A glutamate on one helix of the target, a DUF3140 domain-containing protein from Actinomycetes, sat where the heavy and light chains of this antibody Fv came together. All the structures and binding outcomes here were computed, and none was measured at the bench.

Target sequence: MTDHADPGVDMLWEEFHRVVNMSSDELRSWLLTSASGEEGFRSSPDLGVAELGRRVLHVLAKRKGDLTSADVETMNRVVDLVEERRSGAPADAGGRDEWRRELMSVGHDPLRPSGFDSLE

Starting Fv: VH: QVQLQQSGPRLVRPSQTLSLTCAISGDSVTNQGAGWSWIRQSPSRGLEWLGRTGYLGEWRNYYAVSVKSRITVNPDTSRNQFTLQLNSVTPEDTALYYCARLYYDRSGAALFDYWGQGTLVTVSS VL: QSALTQPASVSGSPGQSITISCTGTSSGVGGYRNVSWYQQHPDKAPKVLLYDVSKRPSGVSSRFSGSKSGNTASLTISGLQAEDQADYHCSSRLYAILWVFGGGTKLTVL

This is the structural model for those sequences.
């Protein structure tokens, strides 16, 4: 824990946990399936998103007081990605399937109600 | 064409609540591609983003750290408008207040593309 | 600190190019993102010139261009005209969820 909590980081922490609406177990299972190639989601740039998803698992295991600057970057990228992708959701079914799968790879299922204080 | 029309009192006493309204025409306050923001301007601080409300499957509000304890931005879907409430004002809150649309383009990049006309609010005894 | 630093004033003669800087002093992640620039004439609301560093909305002159290197974004105005005399403000996202503005730069056309 730092001596002086950064209020901006506190706000980011709350929003991160709001947008990550999959439990740690759900995300872990999803990444193992997508990383195995069963759905064909193994390659870059989706690999970059899958790596971000693994960093999300790491952050979810931490207390707020134990966050590093790398963890803050992970939270920023996830909140950013979710907002950007949801703002531009595709209309067609094929595009929506890929859009949903990308978001799930960082712990966000856009077809679920947003959860404040979602349980894992 | 999107237009933002501001209303509210121009004089507020210290310790009172500043309340302003921004009426939207040509867009909906529930437009998921947009956020609805308040920004103020003073000689000593320049432009200062205060906060926003926005609808993305649910209402989400974000506020600047400097005012978070005193500010509320509320949508009003029935009147297609949004409001600013800033509690416990001091003379340092004297400023020209703008409402503005935060618009996301197709790539997700954002800009404040439409601004209200501005309301000069004086906080004075 | 999260403030964006701009020079207080810049000046140039008609036909010249000028550059206005916007430098982040925050330790924020990824530097400053979605950097945008606003022009403000006296007694008018700001008007967007550029967003996402270098994108121009429809109707904005190609004389306005933007770039970013490290924590410093730049607005360049080429072919300076008398009507360019105004205040110029930069803005950026901070922590994905917050927006900040620079202190503003007064451009004088000599």
């Amino acid at each position: 824990m730092t001596d002086h909590a950064d209020p901006g980081v506190d706000m980011l922490w709350e929003e991160f946990h709001r947008v990550v609406n999959m439990s740690s177990d759900e995300l872990r299972s999803w990444l193992l399936t997508s990383a195995s190639g069963e759905e064909g989601f193994r390659s870059s740039p989706d690999l970059g998103v899958a790596e971000l998803g693994r960093r999300v698992l790491h952050v979810l295991a931490k207390r707020k007081g134990d966050l590093t600057s790398a963890d803050v970057e992970t939270m920023n990228r996830v909140v950013d990605l979710v907002e950007e992708r949801r703002s531009g959701a595709p209309a067609d079914a094929g595009g929506r399937d890929e859009w949903r799968r990308e978001l799930m790879s960082v712990g966000h299922d856009p077809l679920r109600p947003s959860g404040f204080d979602s349980l894992e | 064409q999107v237009q933002l029309q501001q209303s509210g009192p121009r004089l507020v006493r210290p310790s009172q609540t500043l309340s302003l309204t921004c009426a939207i025409s040509g867009d909906s306050v529930t437009n998921q591609g947009a956020g609805w923001s308040w920004i103020r301007q003073s000689p000593s601080r320049g432009l200062e983003w205060l906060g926003r409300t926005g609808y993305l499957g649910e209402w989400r509000n974000y506020y600047a750290v400097s005012v978070k304890s005193r500010i509320t931005v509320n949508p009003d879907t029935s009147r297609n408008q949004f409001t600013l409430q800033l509690n416990s004002v001091t003379p340092e809150d004297t400023a020209l207040y703008y409402c503005a649309r935060l618009y996301y383009d197709r790539s997700g990049a954002a800009l404040f593309d439409y601004w209200g006309q501005g309301t000069l609010v004086t906080v004075s005894s | 600190q999260s403030a964006l630093t701009q020079p207080a004033s810049v000046s140039g003669s008609p036909g010249q190019s000028i550059t206005i800087s916007c430098t982040g002093t925050s330790s924020g992640v990824g530097g400053y993102r979605n950097v945008s620039w606003y022009q403000q004439h006296p007694d008018k609301a700001p008007k967007v010139l550029l967003y996402d560093v270098s994108k121009r909305p429809s109707g904005v002159s190609s004389r306005f261009s933007g770039s970013k290197s490290g924590n410093t974004a730049s607005l360049t105005i080429s072919g300076l005209q008398a009507e360019d005399q105004a205040d110029y403000h930069c803005s950026s996202r901070l922590y994905a969820i917050l927006w900040v503005f620079g202190g503003g730069t007064k451009l004088t056309v000599l």

Binder residues are marked heavy or light and numbered sequentially along each chain, and all others belong to the target. That glutamate, Glu83, started out salt-bridged to heavy Arg52 and light Arg93 and hydrogen-bonded to heavy Tyr104. Each variant was compared with its parent, the best design up to that point.

Tryptophan in place of light Val29, with methionine in place of light Ala96, was predicted to be very harmful to binding. The valine had rested against Val72, while the alanine had touched Val79 and made a backbone hydrogen bond to Asn76. The variant could not be placed reliably on the target. Bulkier side chains may not have fitted, but either edit could have been responsible.

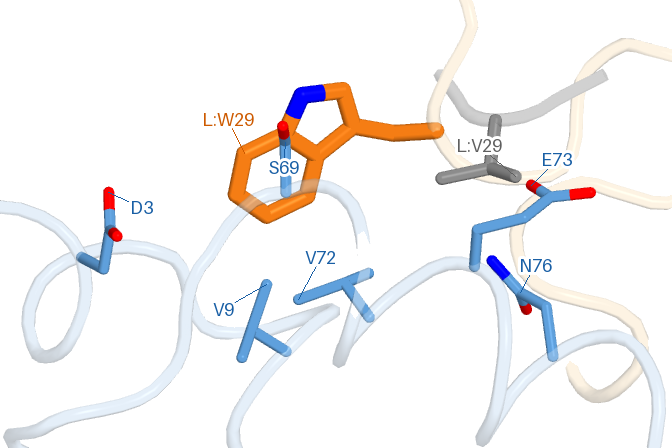
Tryptophan (orange) in place of light Val29 (gray), with target residues including Val9, Val72 and Asn76 in blue. Only one of the repeated predictions is pictured each time, with dashes for its possible hydrogen bonds; the discussion ignores those that don't recur across predictions.

With the parent as baseline, isoleucine in place of heavy Glu58 and arginine in place of light Tyr95 sharply lowered predicted affinity. The glutamate had only grazed Arg18, Ser114 and Phe116, whereas the tyrosine had hydrogen-bonded to Asp6 and lain against Gly8, Val9, Leu12 and Val72. No dependable pose emerged. Losing an aromatic ring from that largely nonpolar patch seemed the likelier cause, though the edits were not separated.

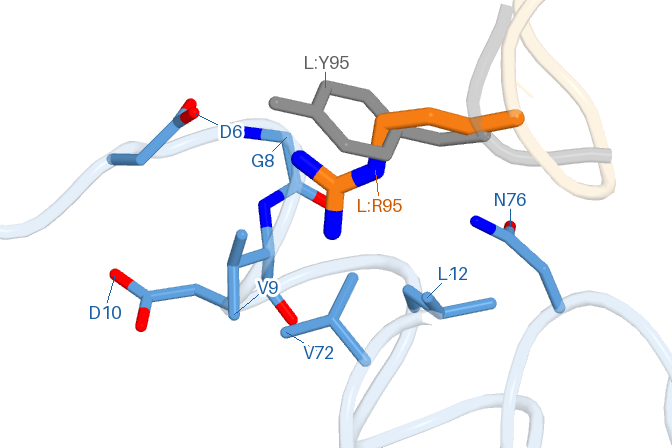
Arginine in place of light Tyr95, overlaid on the parent's pose, with target residues including Asp6, Leu12 and Val72.

For serine in place of heavy Gly33, the prediction was essentially no change in affinity. This CDR-H1 glycine had made no lasting contact, and the serine merely brushed Ser87, apparently too little to matter. The starting design remained the parent.

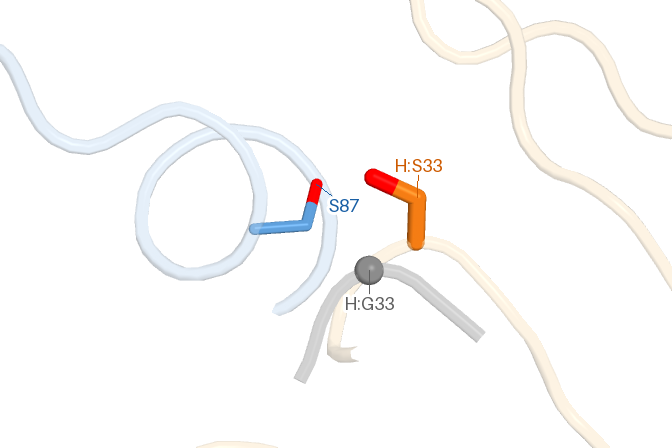
Serine in place of heavy Gly33, with target Ser87.

With arginine in place of heavy Gln32 and serine in place of heavy Gly35, predicted binding improved. The glutamine had scarcely reached Ser87, but the longer, positive arginine formed a salt bridge with Asp117 and a hydrogen bond to the Phe116 backbone. Heavy position 35 had no steady contact either way, so the arginine was the more plausible contributor. Both edits were carried forward.

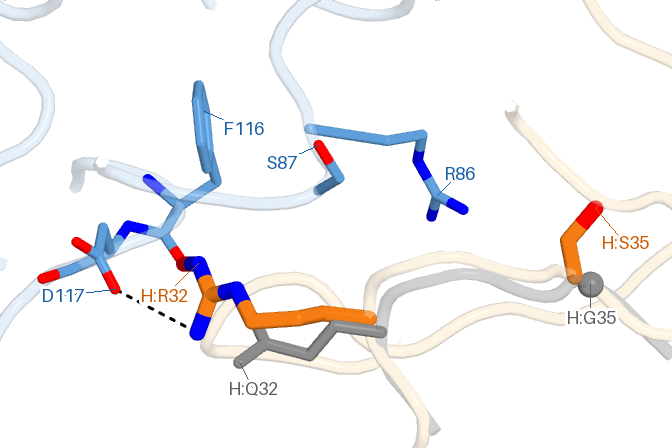
Arginine in place of heavy Gln32 and serine in place of heavy Gly35, with target Arg86, Ser87, Phe116 and Asp117.

Versus the parent, the variant with leucine in place of heavy Ala110 was predicted to be the stronger binder. Neither residue at this CDR-H3 position held a contact with the target, but the pose shifted. Heavy Arg32 gained a hydrogen bond to the Arg86 backbone, and heavy Leu56 settled against Glu83 and Ser87. The larger side chain may have acted indirectly by changing the packing within the Fv. It was kept.

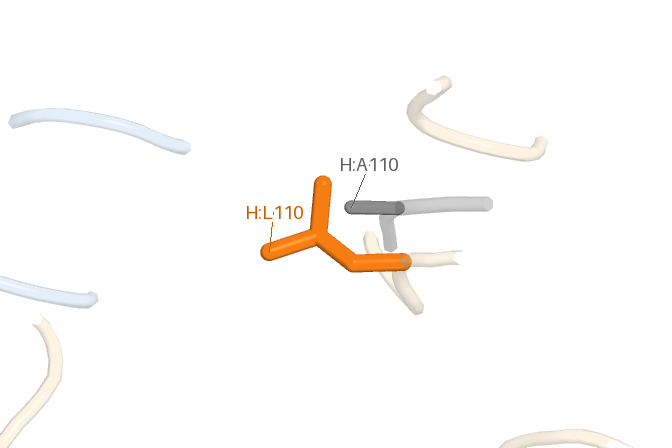
Leucine in place of heavy Ala110, with no target residue near enough to draw.

Modelled target engagement was greatly reduced by glycine in place of heavy Asn61 together with histidine in place of light Tyr95. Histidine preserved the Asp6 hydrogen bond and still met Gly8 and Leu12, but lost Val9 and Val72. This suggested that the tyrosine's nonpolar coverage mattered beyond its hydrogen bond. Heavy position 61 made no steady contact, although a glycine there could have loosened CDR-H2.

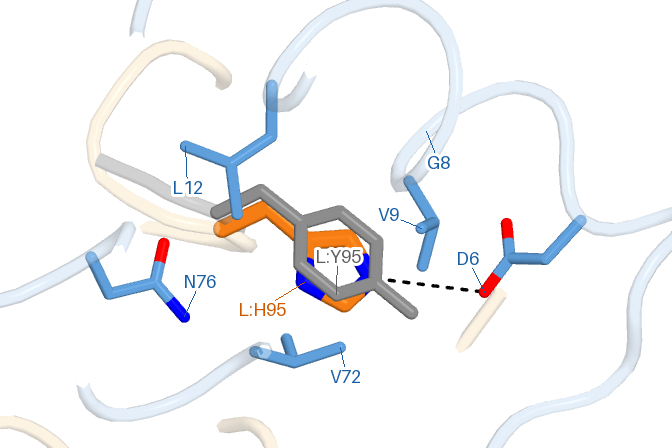
Histidine in place of light Tyr95, with target residues including Asp6, Val9, Leu12 and Val72.

Leucine in place of heavy Gly54, with arginine in place of heavy Tyr104, was computed to benefit binding. The leucine added packing against Glu83, where glycine had offered none. The arginine turned the tyrosine's hydrogen bond to Glu83 into a salt bridge, staying against Glu84 but giving up Ser87. Elsewhere, light Ile97 regained a contact with Leu12. Added packing and better charge pairing could each have helped, and both edits entered the parent.

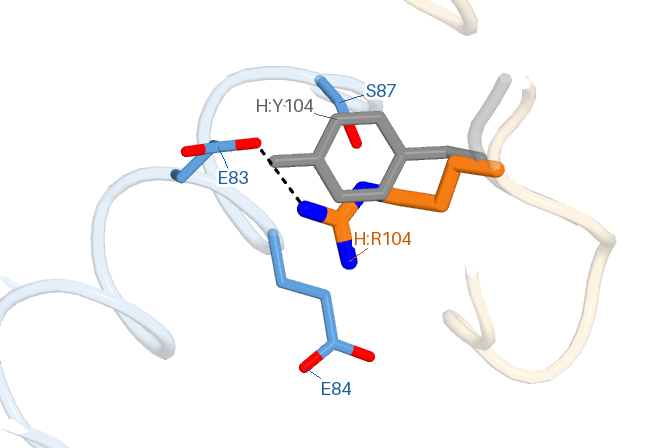
Arginine in place of heavy Tyr104, with target Glu83, Glu84 and Ser87.

Histidine in place of heavy Glu58 and histidine in place of light Ser27 kept predicted affinity near the parent's level. The heavy histidine exchanged a hydrogen bond to Ser114 for packing against Phe116. The light one, where serine had made no stable contact, hydrogen-bonded to Ser69 and touched Val72. These changes may have been minor or may have offset each other, and neither was kept.

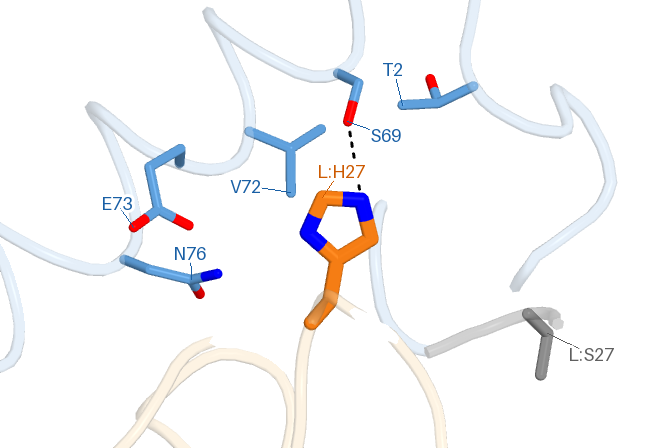
Histidine in place of light Ser27, with the parent overlaid on the new pose and target residues including Ser69 and Val72.

For glycine in place of heavy Ser35, a reversion, the predicted outcome was no real change in affinity. Neither residue engaged the target, though light Ile97 lost its Leu12 contact. The serine thus looked dispensable, which supported heavy Arg32 as the source of their earlier joint gain. The parent retained the serine.

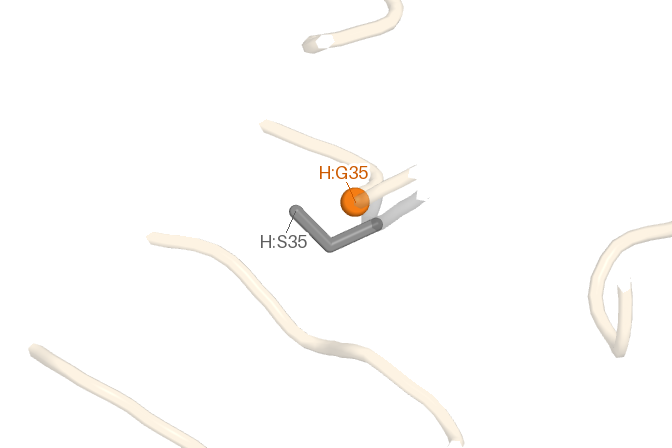
Glycine in place of heavy Ser35, with no target residue within drawing range.

With leucine in place of light Tyr32, computed binding was about unchanged. Neither side chain was in steady contact with the target. Nearby, light Val29 recovered its contact with Val72 and light Arg33 leaned on Asn76, but these CDR-L1 adjustments brought no evident advantage, and the parent stood.

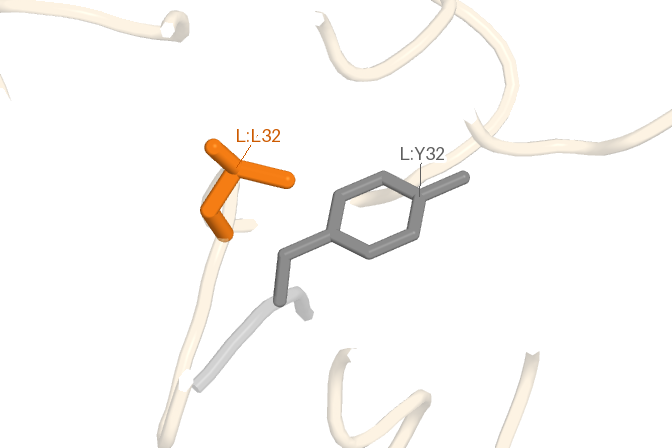
Leucine in place of light Tyr32, with no target residue close enough to show.

The variant with aspartate in place of light Arg33 was expected to bind about as well as the parent. In the starting design, this arginine had formed salt bridges with Asp80 and Glu84, so a charge reversal might have looked costly. In the current parent, however, it no longer held the target, and neither did the aspartate. That probably explained the tolerance. The edit was not adopted.

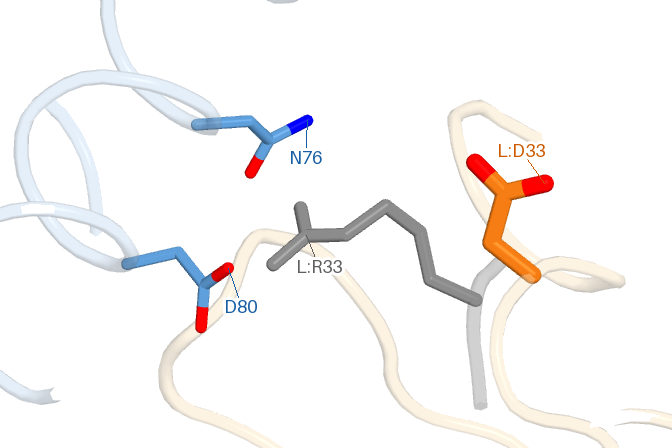
Aspartate in place of light Arg33, with target Asn76 and Asp80.

Predicted engagement was reduced by tyrosine in place of heavy Arg52 together with asparagine in place of light Arg33. The heavy arginine's salt bridge to Glu83 gave way to a glancing contact, while light position 33 stayed disengaged. New links from heavy Glu58 to Arg18 and from light Tyr32 to Asn76 did not compensate. Since light position 33 had tolerated aspartate, the lost salt bridge was the likelier cause.

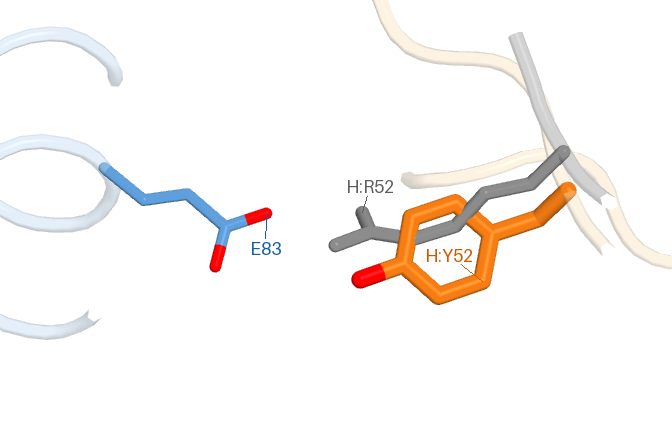
Tyrosine in place of heavy Arg52, with target Glu83.

Methionine in place of heavy Arg104, with valine in place of heavy Gly108, was predicted to harm binding. Methionine lay against Glu84 and Ser87 but could not replace the salt bridge to Glu83. Valine pressed on Glu84, which the glycine had only skimmed. Nonpolar packing seemed a poor substitute for charge pairing on this acidic stretch, although the valine could also have carried a cost.

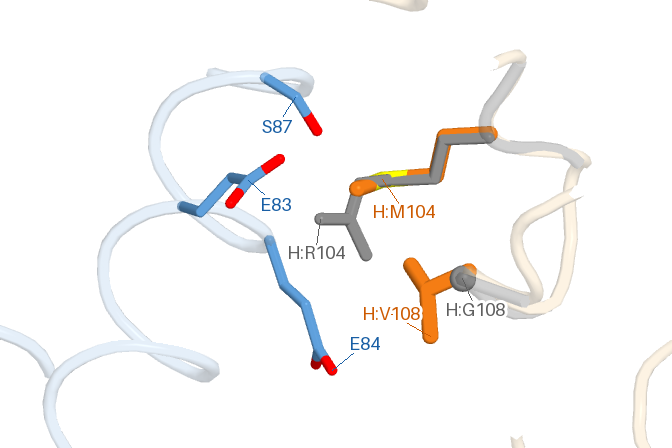
Methionine in place of heavy Arg104 and valine in place of heavy Gly108, with target Glu83, Glu84 and Ser87.

Against the same parent, asparagine in place of heavy Gly108 and tyrosine in place of light Gly30 left modelled affinity around baseline. Where the glycines had made little or no contact, asparagine hydrogen-bonded to Glu84 and tyrosine covered Ser69, Val72 and Glu73. The contacts did not explain the lack of gain, and neither edit was retained.

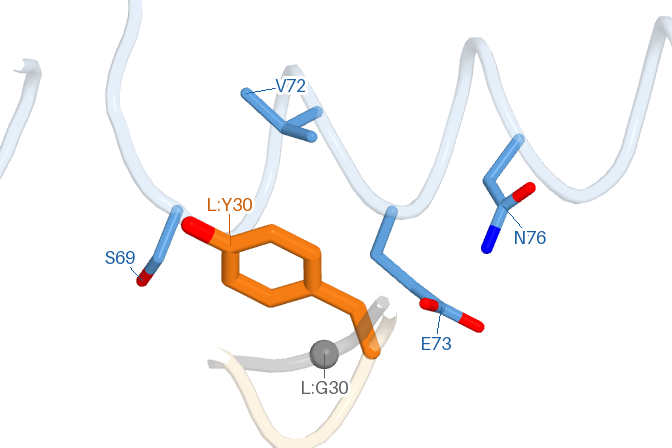
Tyrosine in place of light Gly30, with target Ser69, Val72, Glu73 and Asn76.

For asparagine in place of heavy Leu56 and arginine in place of light Gly30, the prediction was no appreciable change in affinity. Asparagine kept the leucine's backbone hydrogen bond and packing with Arg86 but lost Glu83 and Ser87, hinting that those two contacts were expendable. The arginine, like the glycine, found no lasting partner. The parent was unchanged.

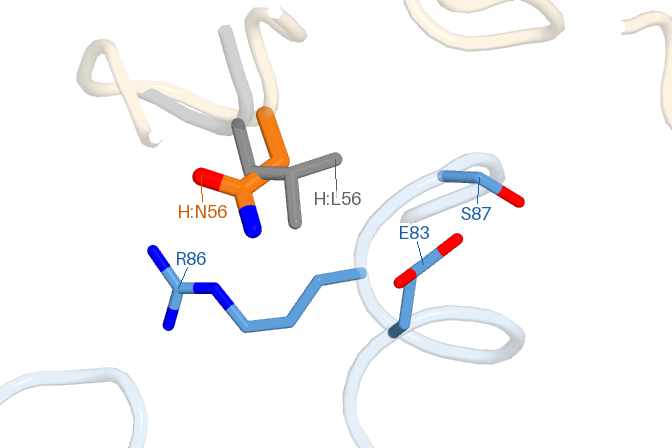
Asparagine in place of heavy Leu56, with target Glu83, Arg86 and Ser87.

The best design overall carried arginine in place of heavy Gln32, serine in place of heavy Gly35, leucine in place of heavy Gly54, arginine in place of heavy Tyr104 and leucine in place of heavy Ala110. It was predicted to bind far better than the start, with a confidently modelled interface.

Final Fv: VH: QVQLQQSGPRLVRPSQTLSLTCAISGDSVTNRGASWSWIRQSPSRGLEWLGRTLYLGEWRNYYAVSVKSRITVNPDTSRNQFTLQLNSVTPEDTALYYCARLYRDRSGALLFDYWGQGTLVTVSS VL: QSALTQPASVSGSPGQSITISCTGTSSGVGGYRNVSWYQQHPDKAPKVLLYDVSKRPSGVSSRFSGSKSGNTASLTISGLQAEDQADYHCSSRLYAILWVFGGGTKLTVL

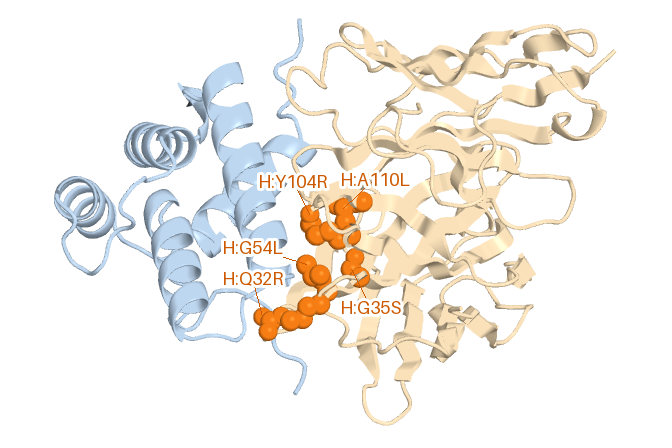
The final complex, with the target in pale blue, the binder in pale orange and side chains differing from the start as orange spheres.

Above all, the predictions favored positive charge around Glu83. It came from heavy Arg52, heavy Arg104 and light Arg93, which also paired with Asp80, while heavy Leu54 packed alongside. They also favored arginine at heavy 32, which ended up at the Arg86 backbone and Ser87, and leucine at heavy 110, away from direct contact. On the nonpolar patch around Val9, Leu12 and Val72, the better designs kept tyrosine at light 95 and a small alanine at light 96. Light Ile97 and Leu98 covered Met11, and heavy Arg60 and Tyr62 held Glu15, though these positions, like light 93, were never varied.

The changes to avoid, each inferred from paired edits, were neutral replacements for the arginines on Glu83, arginine or histidine at light 95, and added bulk at light 29 and 96 together. Extra contacts from light 27, light 30 or heavy 108 brought no predicted gain in the combinations tried.